# Substitutions in a minibinder against threonylcarbamoyl-AMP synthase

The target was threonylcarbamoyl-AMP synthase from *Idiomarina loihiensis*.

Target sequence: MADTWEAAHSAIKTGIIAYPTEAVFGLGCDPRNEVAVQKLLSLKQRPAEKGLILIAADYSQLLPYVEDSAIAQDKRFSVLSHWPGPVTLILPVRKGVSTLLTGGRDTIAVRVTAHEPARALCRELGHALVSTSANLTGQEPARTAAEVRQQFGDSVDWIMDESTGGAANPTRIINPLNNQVFRDDA

Starting binder sequence: MKSKIYRIEVYYNGKLKETLEVPEEDVDSVLYELQKKYLFENSKDKSKLDYSDYEREVFVGKVNGKPSIQFIYRRGDKKVSFIVVQL

Backbone model:
Amino acid sequence: MADTWEAAHSAIKTGIIAYPTEAVFGLGCDPRNEVAVQKLLSLKQRPAEKGLILIAADYSQLLPYVEDSAIAQDKRFSVLSHWPGPVTLILPVRKGVSTLLTGGRDTIAVRVTAHEPARALCRELGHALVSTSANLTGQEPARTAAEVRQQFGDSVDWIMDESTGGAANPTRIINPLNNQVFRDDA
Amino acid sequence: MKSKIYRIEVYYNGKLKETLEVPEEDVDSVLYELQKKYLFENSKDKSKLDYSDYEREVFVGKVNGKPSIQFIYRRGDKKVSFIVVQL
């Protein structure tokens, strides 16, 4: 088991990885590595002001990024009970978190995924991962490892050869503290 | 349709202190009252609670396929856990 993850551990140190999520493959990197985050934004031609989603195996992996004390204690269960699940939450961000992740906002988009391949990856690596759809500008997101290889070639350093969750649409994005909906899952 | 029911268990320094079963819509308010009782037992004004002295951990998951959340609060030698499991 350890040597089946060796390539993932090697790639995440400085590079970009691809892995399946609920609906599509995601591109990711170590959110603590600003050089890797900038490389991913450049590859996607994604404006930094859009920010990036972080996925994790458990909420504890998100605590370096989420300002947990800003979540009202009488709302914590209702906020966290979305997870593990296919819902991305917009939550208050901890001071010092890179604007490459936040897009310059005082919030961060995060998810504790229920999709086991992605969850197992985060568990194995021991930290949250950047997640953005695996597509070049103007193209459809990749839904298989083969489609990732076709679209990105050697610009992606490691591809997890597992299936997506089969969802038709990207995850719902909500701010559970003000009930703002950024993306429905219809 | 009947509301989902959750069991809340409170552990104080590893010892079970309380078990409750509540409907889903009451879980947040019951947890808040339990926090007043077990995290701020020595506070004279419980209308505003200051959690800043507590280190916190939260584990989200499933037990028998149903939602489970564990909230852990630590301050010095004090550890209080609230375990919330859907029945």

All structures and binding outcomes were computed predictions, and none was measured.

## V58→M

Binder V58, on strand 3, lay against target Y59 and L80 and hydrogen-bonded through its backbone to target S60. With methionine there, the mutant was predicted to bind more weakly than the starting design, which remained the current lead. The model could not place it reliably on the target, but a long, flexible side chain may have fitted this spot less well than compact valine.

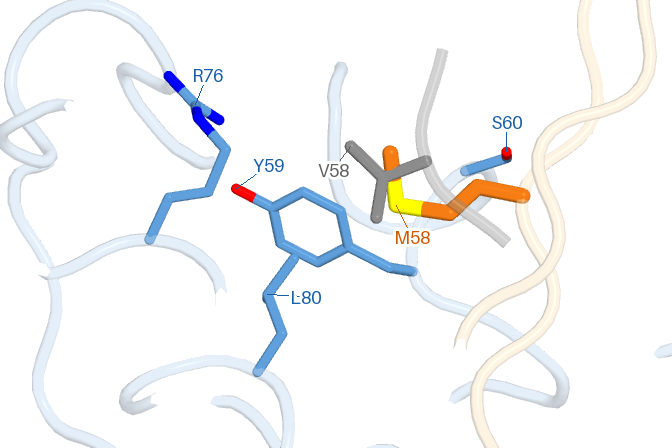
Binder V58→M near target Y59, S60, R76 and L80, with the old side chain gray, the new one orange and target residues blue. These views use one predicted model apiece and draw its polar contacts as dashes; some don't hold up in repeat predictions, and the text doesn't count them.

## F71→V + Y73→T

On binder strand 4, F71 rested against target R76, and Y73 hydrogen-bonded to target Q73. The double mutant scored below the current lead. Its bound arrangement was uncertain; the shorter side chains may have failed to reach their partners, although neither substitution could be blamed individually.

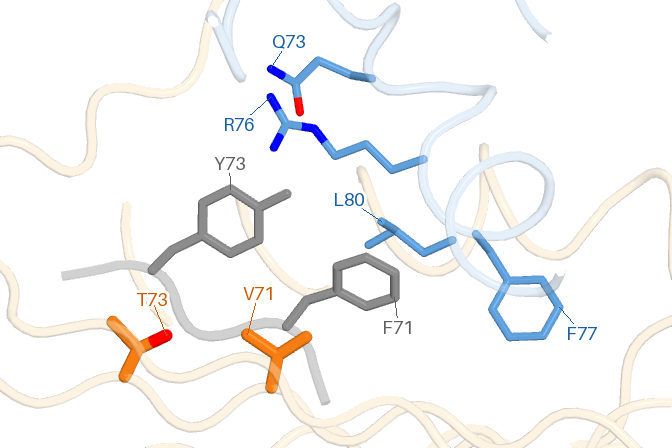
Binder F71→V + Y73→T beside target Q73, R76, F77 and L80.

## D28→I

Binder D28, in helix 1, touched target D74, K75 and F77, and hydrogen-bonded to S78 and the backbone of R76, F77 and S78. The predicted effect of isoleucine was negative. No dependable complex emerged, plausibly because a hydrocarbon cannot replace a carboxylate as an acceptor for backbone NH groups.

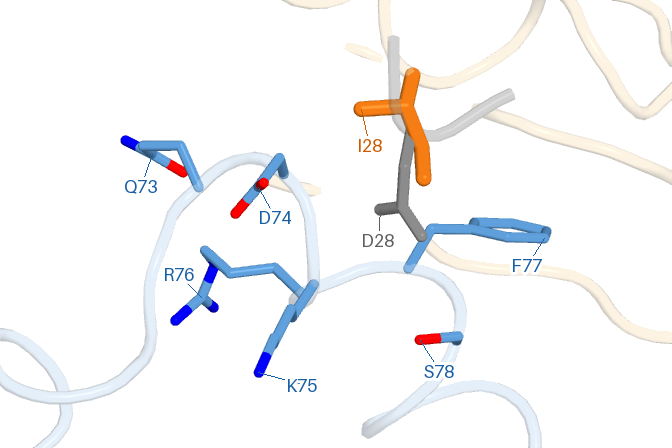
Binder D28→I alongside the target segment from Q73 to S78.

## F71→H

This mutant changed only binder F71, the ring lying against target R76. By the model, it was less likely to bind than the current lead. Its contacts could not be assigned with confidence, but the smaller, more polar histidine probably offered a poorer surface for the arginine.

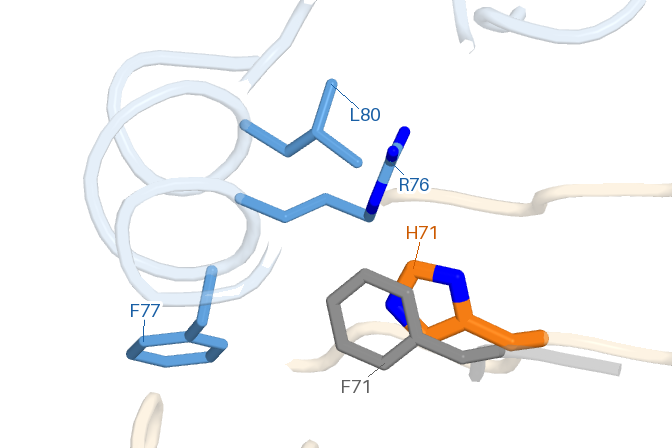
Binder F71→H with target R76, F77 and L80.

## Y51→T

Binder Y51 reached from a loop to lie against target Q73. Threonine left predicted binding about the same and was not retained. It only grazed Q73, suggesting that the tyrosine had contributed little net benefit.

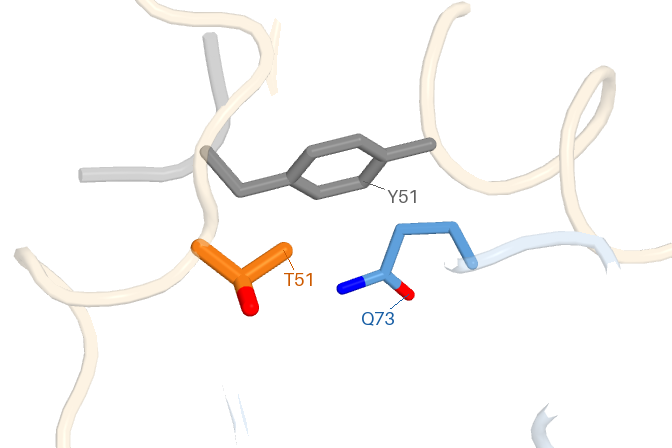
Binder Y51→T next to target Q73.

## R56→H

Binder R56, on strand 3, formed a salt bridge with target D68 and touched S69, but also sat near the positive charge of target R76. The histidine mutant scored about level with the current lead, which was kept. H56 had only marginal contact with target L63, D68 and R76, while binder F59 settled against target D58. Relief of charge repulsion may have offset the lost salt bridge.

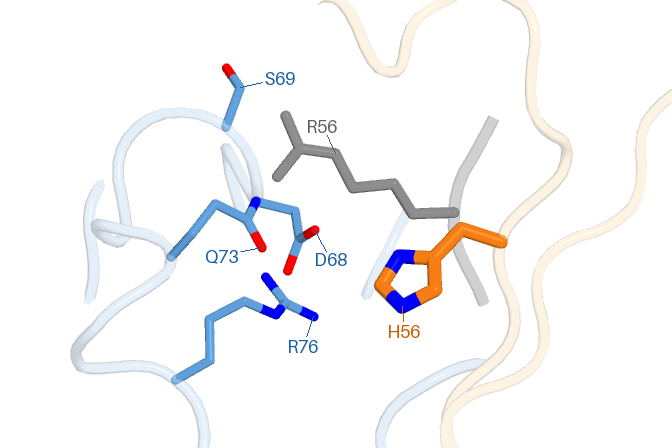
Binder R56→H among target D68, S69, Q73 and R76.

## V27→A

In helix 1, binder V27 contacted the ring of target F77. Trimming it to alanine had a neutral predicted effect, and valine stayed. A27 still reached F77, so a methyl group apparently sufficed. Elsewhere, binder V58 gained a backbone-to-backbone hydrogen bond with target S60, and binder F59 met target D58.

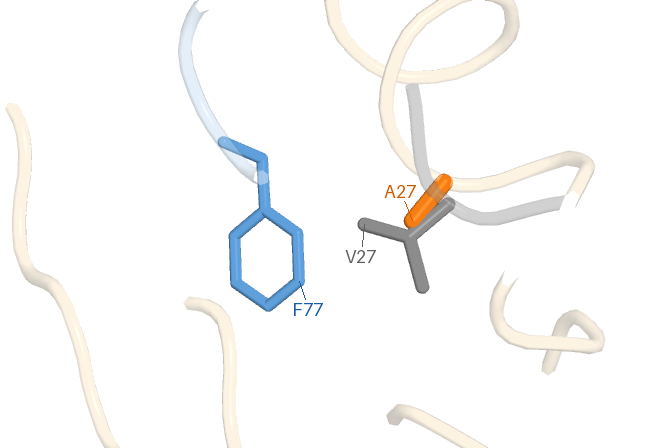
Binder V27→A beside target F77.

## V60→N

Binder V60, on strand 3, nestled against target W83, P84 and V112, with its backbone hydrogen-bonded to target D58. The asparagine mutant was predicted to bind more tightly and became the current lead.

N60 stayed against W83 and V112 and hydrogen-bonded to the backbone of target Y59 and W83, while its own backbone bonded to target D58 and R119. The amide probably satisfied backbone groups that valine could not. The neighboring contacts gained with V27→A also appeared, but had brought no predicted benefit in that mutant.

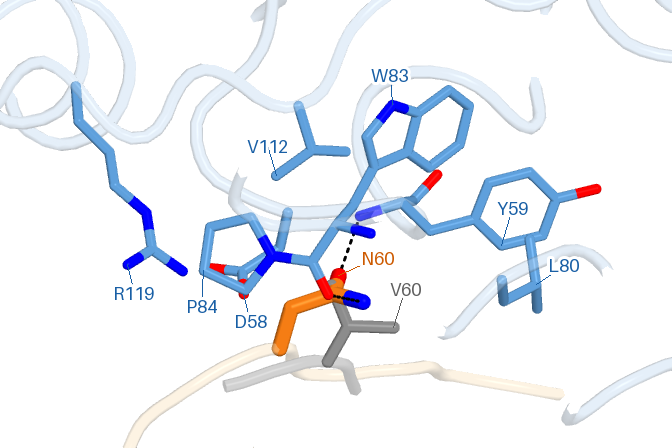
Binder V60→N among target D58, Y59, L80, W83, P84, V112 and R119.

## Y73→Q

Binder Y73, the hydrogen-bond partner of target Q73, was next replaced alone. Glutamine was expected to reduce affinity and was dropped. It found no lasting partner on the target, probably because it lacked tyrosine's reach. Binder D28 also lost a hydrogen bond to target S78, and binder Y32 left target D74. New contacts, from binder Y51 to target D68 and binder D28 to target R76, apparently did not compensate.

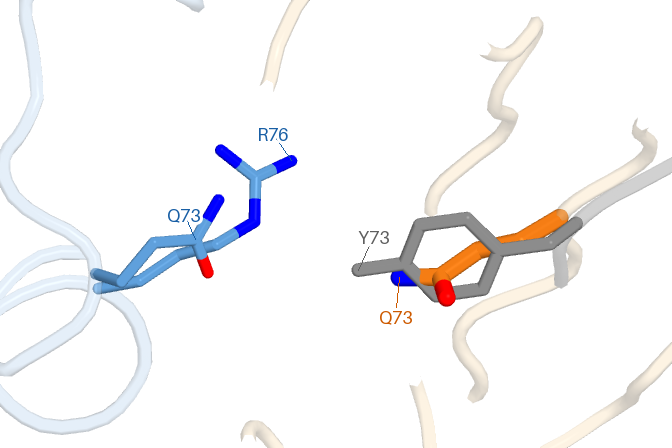
Binder Y73→Q near target Q73 and R76.

## N60→Q

Binder N60, bonded to the backbone of target Y59 and W83, was lengthened to glutamine. Predicted binding was essentially unchanged, so asparagine remained. Q60 bonded to the backbone of target L80 and W83. Several other hydrogen bonds disappeared, including that of binder Y73, while binder F71 gained contact with target R76 and L80. Both amides reached the W83 backbone, which may have been the feature that mattered.

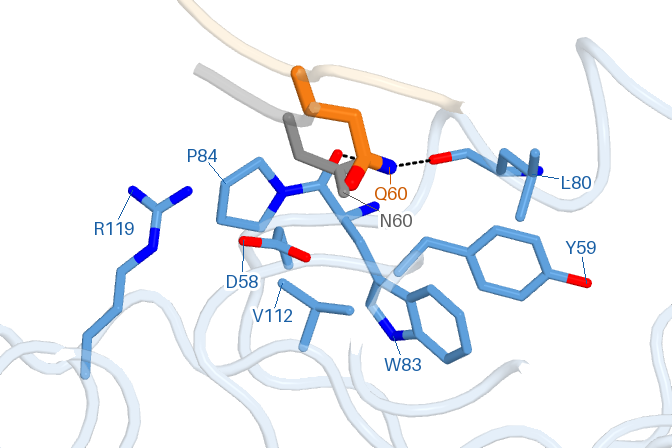
Binder N60→Q with target residues including Y59, L80 and W83.

## F59→R

Binder F59, on strand 3, leaned on target D58. An arginine there scored about the same as the current lead and was not adopted. Despite its opposite charge, R59 scarcely met the aspartate and formed no salt bridge. Added contacts from binder N60 to the target L80 backbone and binder F71 to target R76 may have balanced the lost packing.

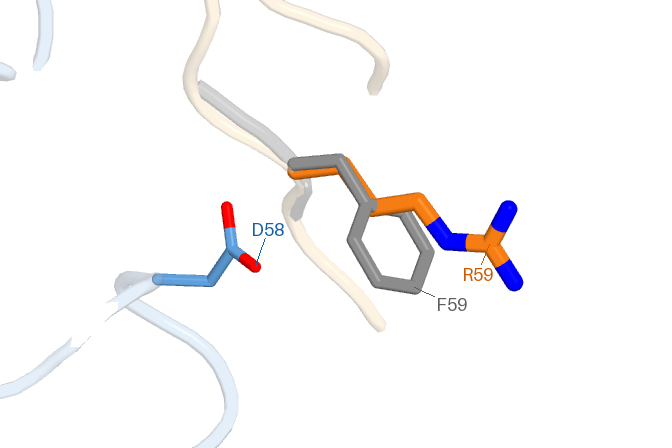
Binder F59→R beside target D58.

## Y51→T + V58→M

Two earlier substitutions were combined, at binder Y51, which touched target Q73, and binder V58, which touched target Y59 and L80. Their joint predicted effect was negative, and the current lead stood.

T51 hardly reached Q73, although binder L49 now engaged it. M58 kept target Y59 but lost L80 and the backbone-to-backbone bond with S60, and binder Y32 and F59 lost contacts too. The single mutants pointed to methionine as the likelier cause, though they had been made in the starting design.

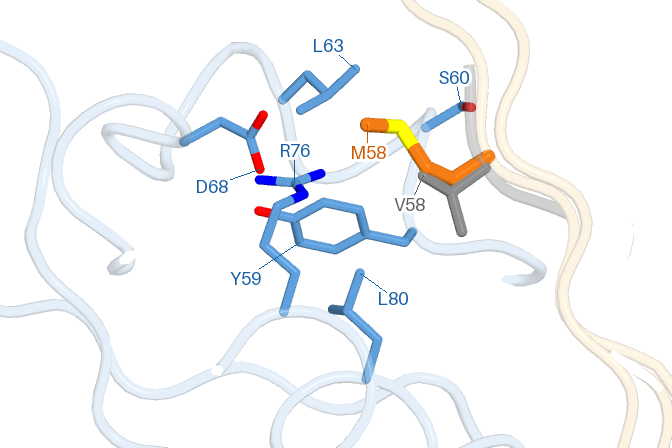
Binder V58→M with target residues including Y59, S60 and L80.

## R56→P + F59→Y

Binder R56 paired with target D68 close to the like-charged target R76, and binder F59 lay against target D58. With proline and tyrosine in their places, the mutant scored above the current lead and replaced it.

P56 only brushed target L63 and D68, while binder Y59 maintained the D58 contact. Proline may have removed repulsion while stiffening the backbone, or tyrosine may have better suited a polar neighbor. Neither was tested alone, and the neutral R56→H result suggested that removing the charge was not sufficient.

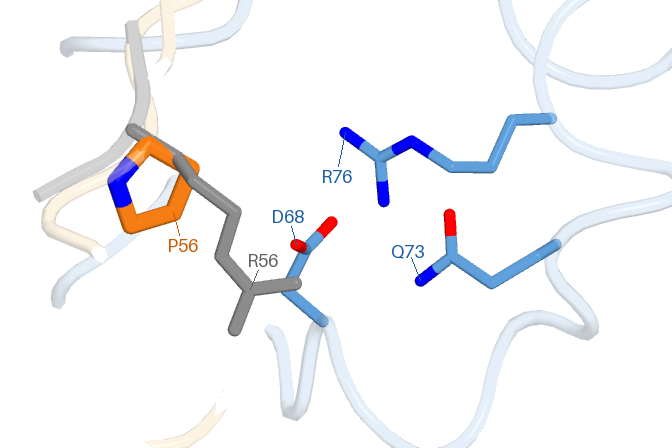
Binder R56→P near target D68, Q73 and R76.

## Y51→F

This substitution removed the hydroxyl from binder Y51, the loop residue resting on target Q73. It was expected to enhance affinity and was carried forward.

F51 preserved the contact, and hydrogen bonds formed from binder Q35 to target Q73 and from binder N60 to the target L80 backbone. Binder D28 gave up its bond to the target R76 backbone and its packing against F77. Unlike threonine, phenylalanine retained the ring, and shedding the hydroxyl may have allowed a better fit around Q73.

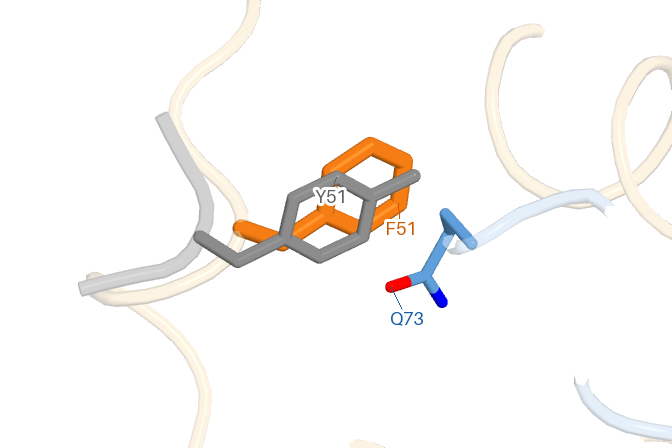
Binder Y51→F next to target Q73.

## D26→E + G76→K

Neither binder D26, in helix 1, nor binder G76, in a loop, had a persistent contact with the target. By the model, the double mutant was about as likely to bind as the current lead, and it was set aside. The new side chains did not engage the target either, which probably explained the result.

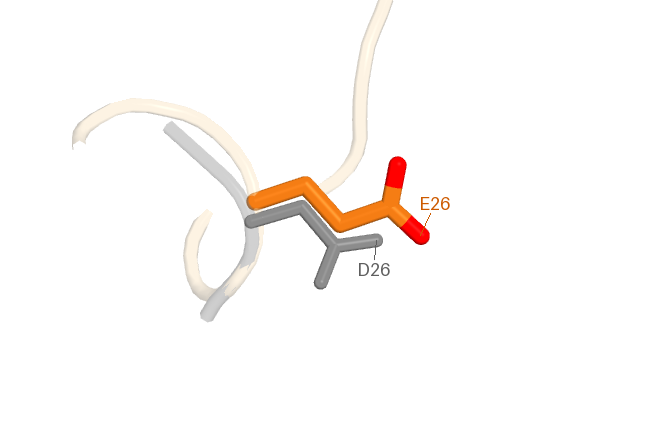
Binder D26→E, with no target residue near enough to draw.

## K62→F

Binder K62, on strand 3, had no stable partner on the target. With phenylalanine, the mutant was predicted to bind more tightly and became the current lead. F62 lay against target P84 and A114, probably extending the interface over a nonpolar patch poorly suited to a charged lysine.

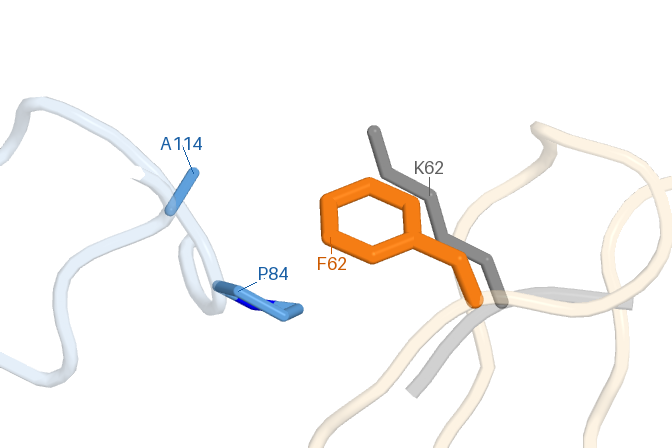
Binder K62→F beside target P84 and A114.

## V60→N + R56→P + F59→Y + Y51→F + K62→F

The best design overall carried these five substitutions. It scored far above the starting design in predicted binding, and its interface was modelled with confidence.

Final binder sequence: MKSKIYRIEVYYNGKLKETLEVPEEDVDSVLYELQKKYLFENSKDKSKLDFSDYEPEVYNGFVNGKPSIQFIYRRGDKKVSFIVVQL

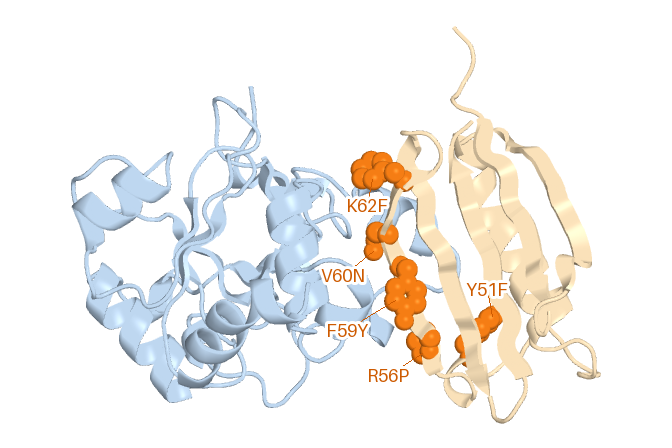
The final complex, with the target pale blue, the binder pale orange and side chains that differ from the start as orange spheres.

Along binder strand 3, the predictions favored compact valine at 58 against target Y59 and L80, an amide at 60 able to reach the target W83 backbone, and a nonpolar ring at 62 over target P84 and A114. Proline at 56 and tyrosine at 59 were favored as a pair.

Against target residues 73 to 78, they favored a binder with aspartate at 28 to accept backbone hydrogen bonds, phenylalanine at 71 against target R76, and phenylalanine at 51 and tyrosine at 73 around target Q73. Binder Y6, V27, I69 and V84 surrounded target F77, although only V27 was varied, and it tolerated alanine.

The predictions disfavored methionine at binder position 58, isoleucine at 28, and smaller polar replacements for the rings at 71 and 73. They gave no reward for placing arginine beside target D58 or for the paired substitutions that stayed out of contact with the target.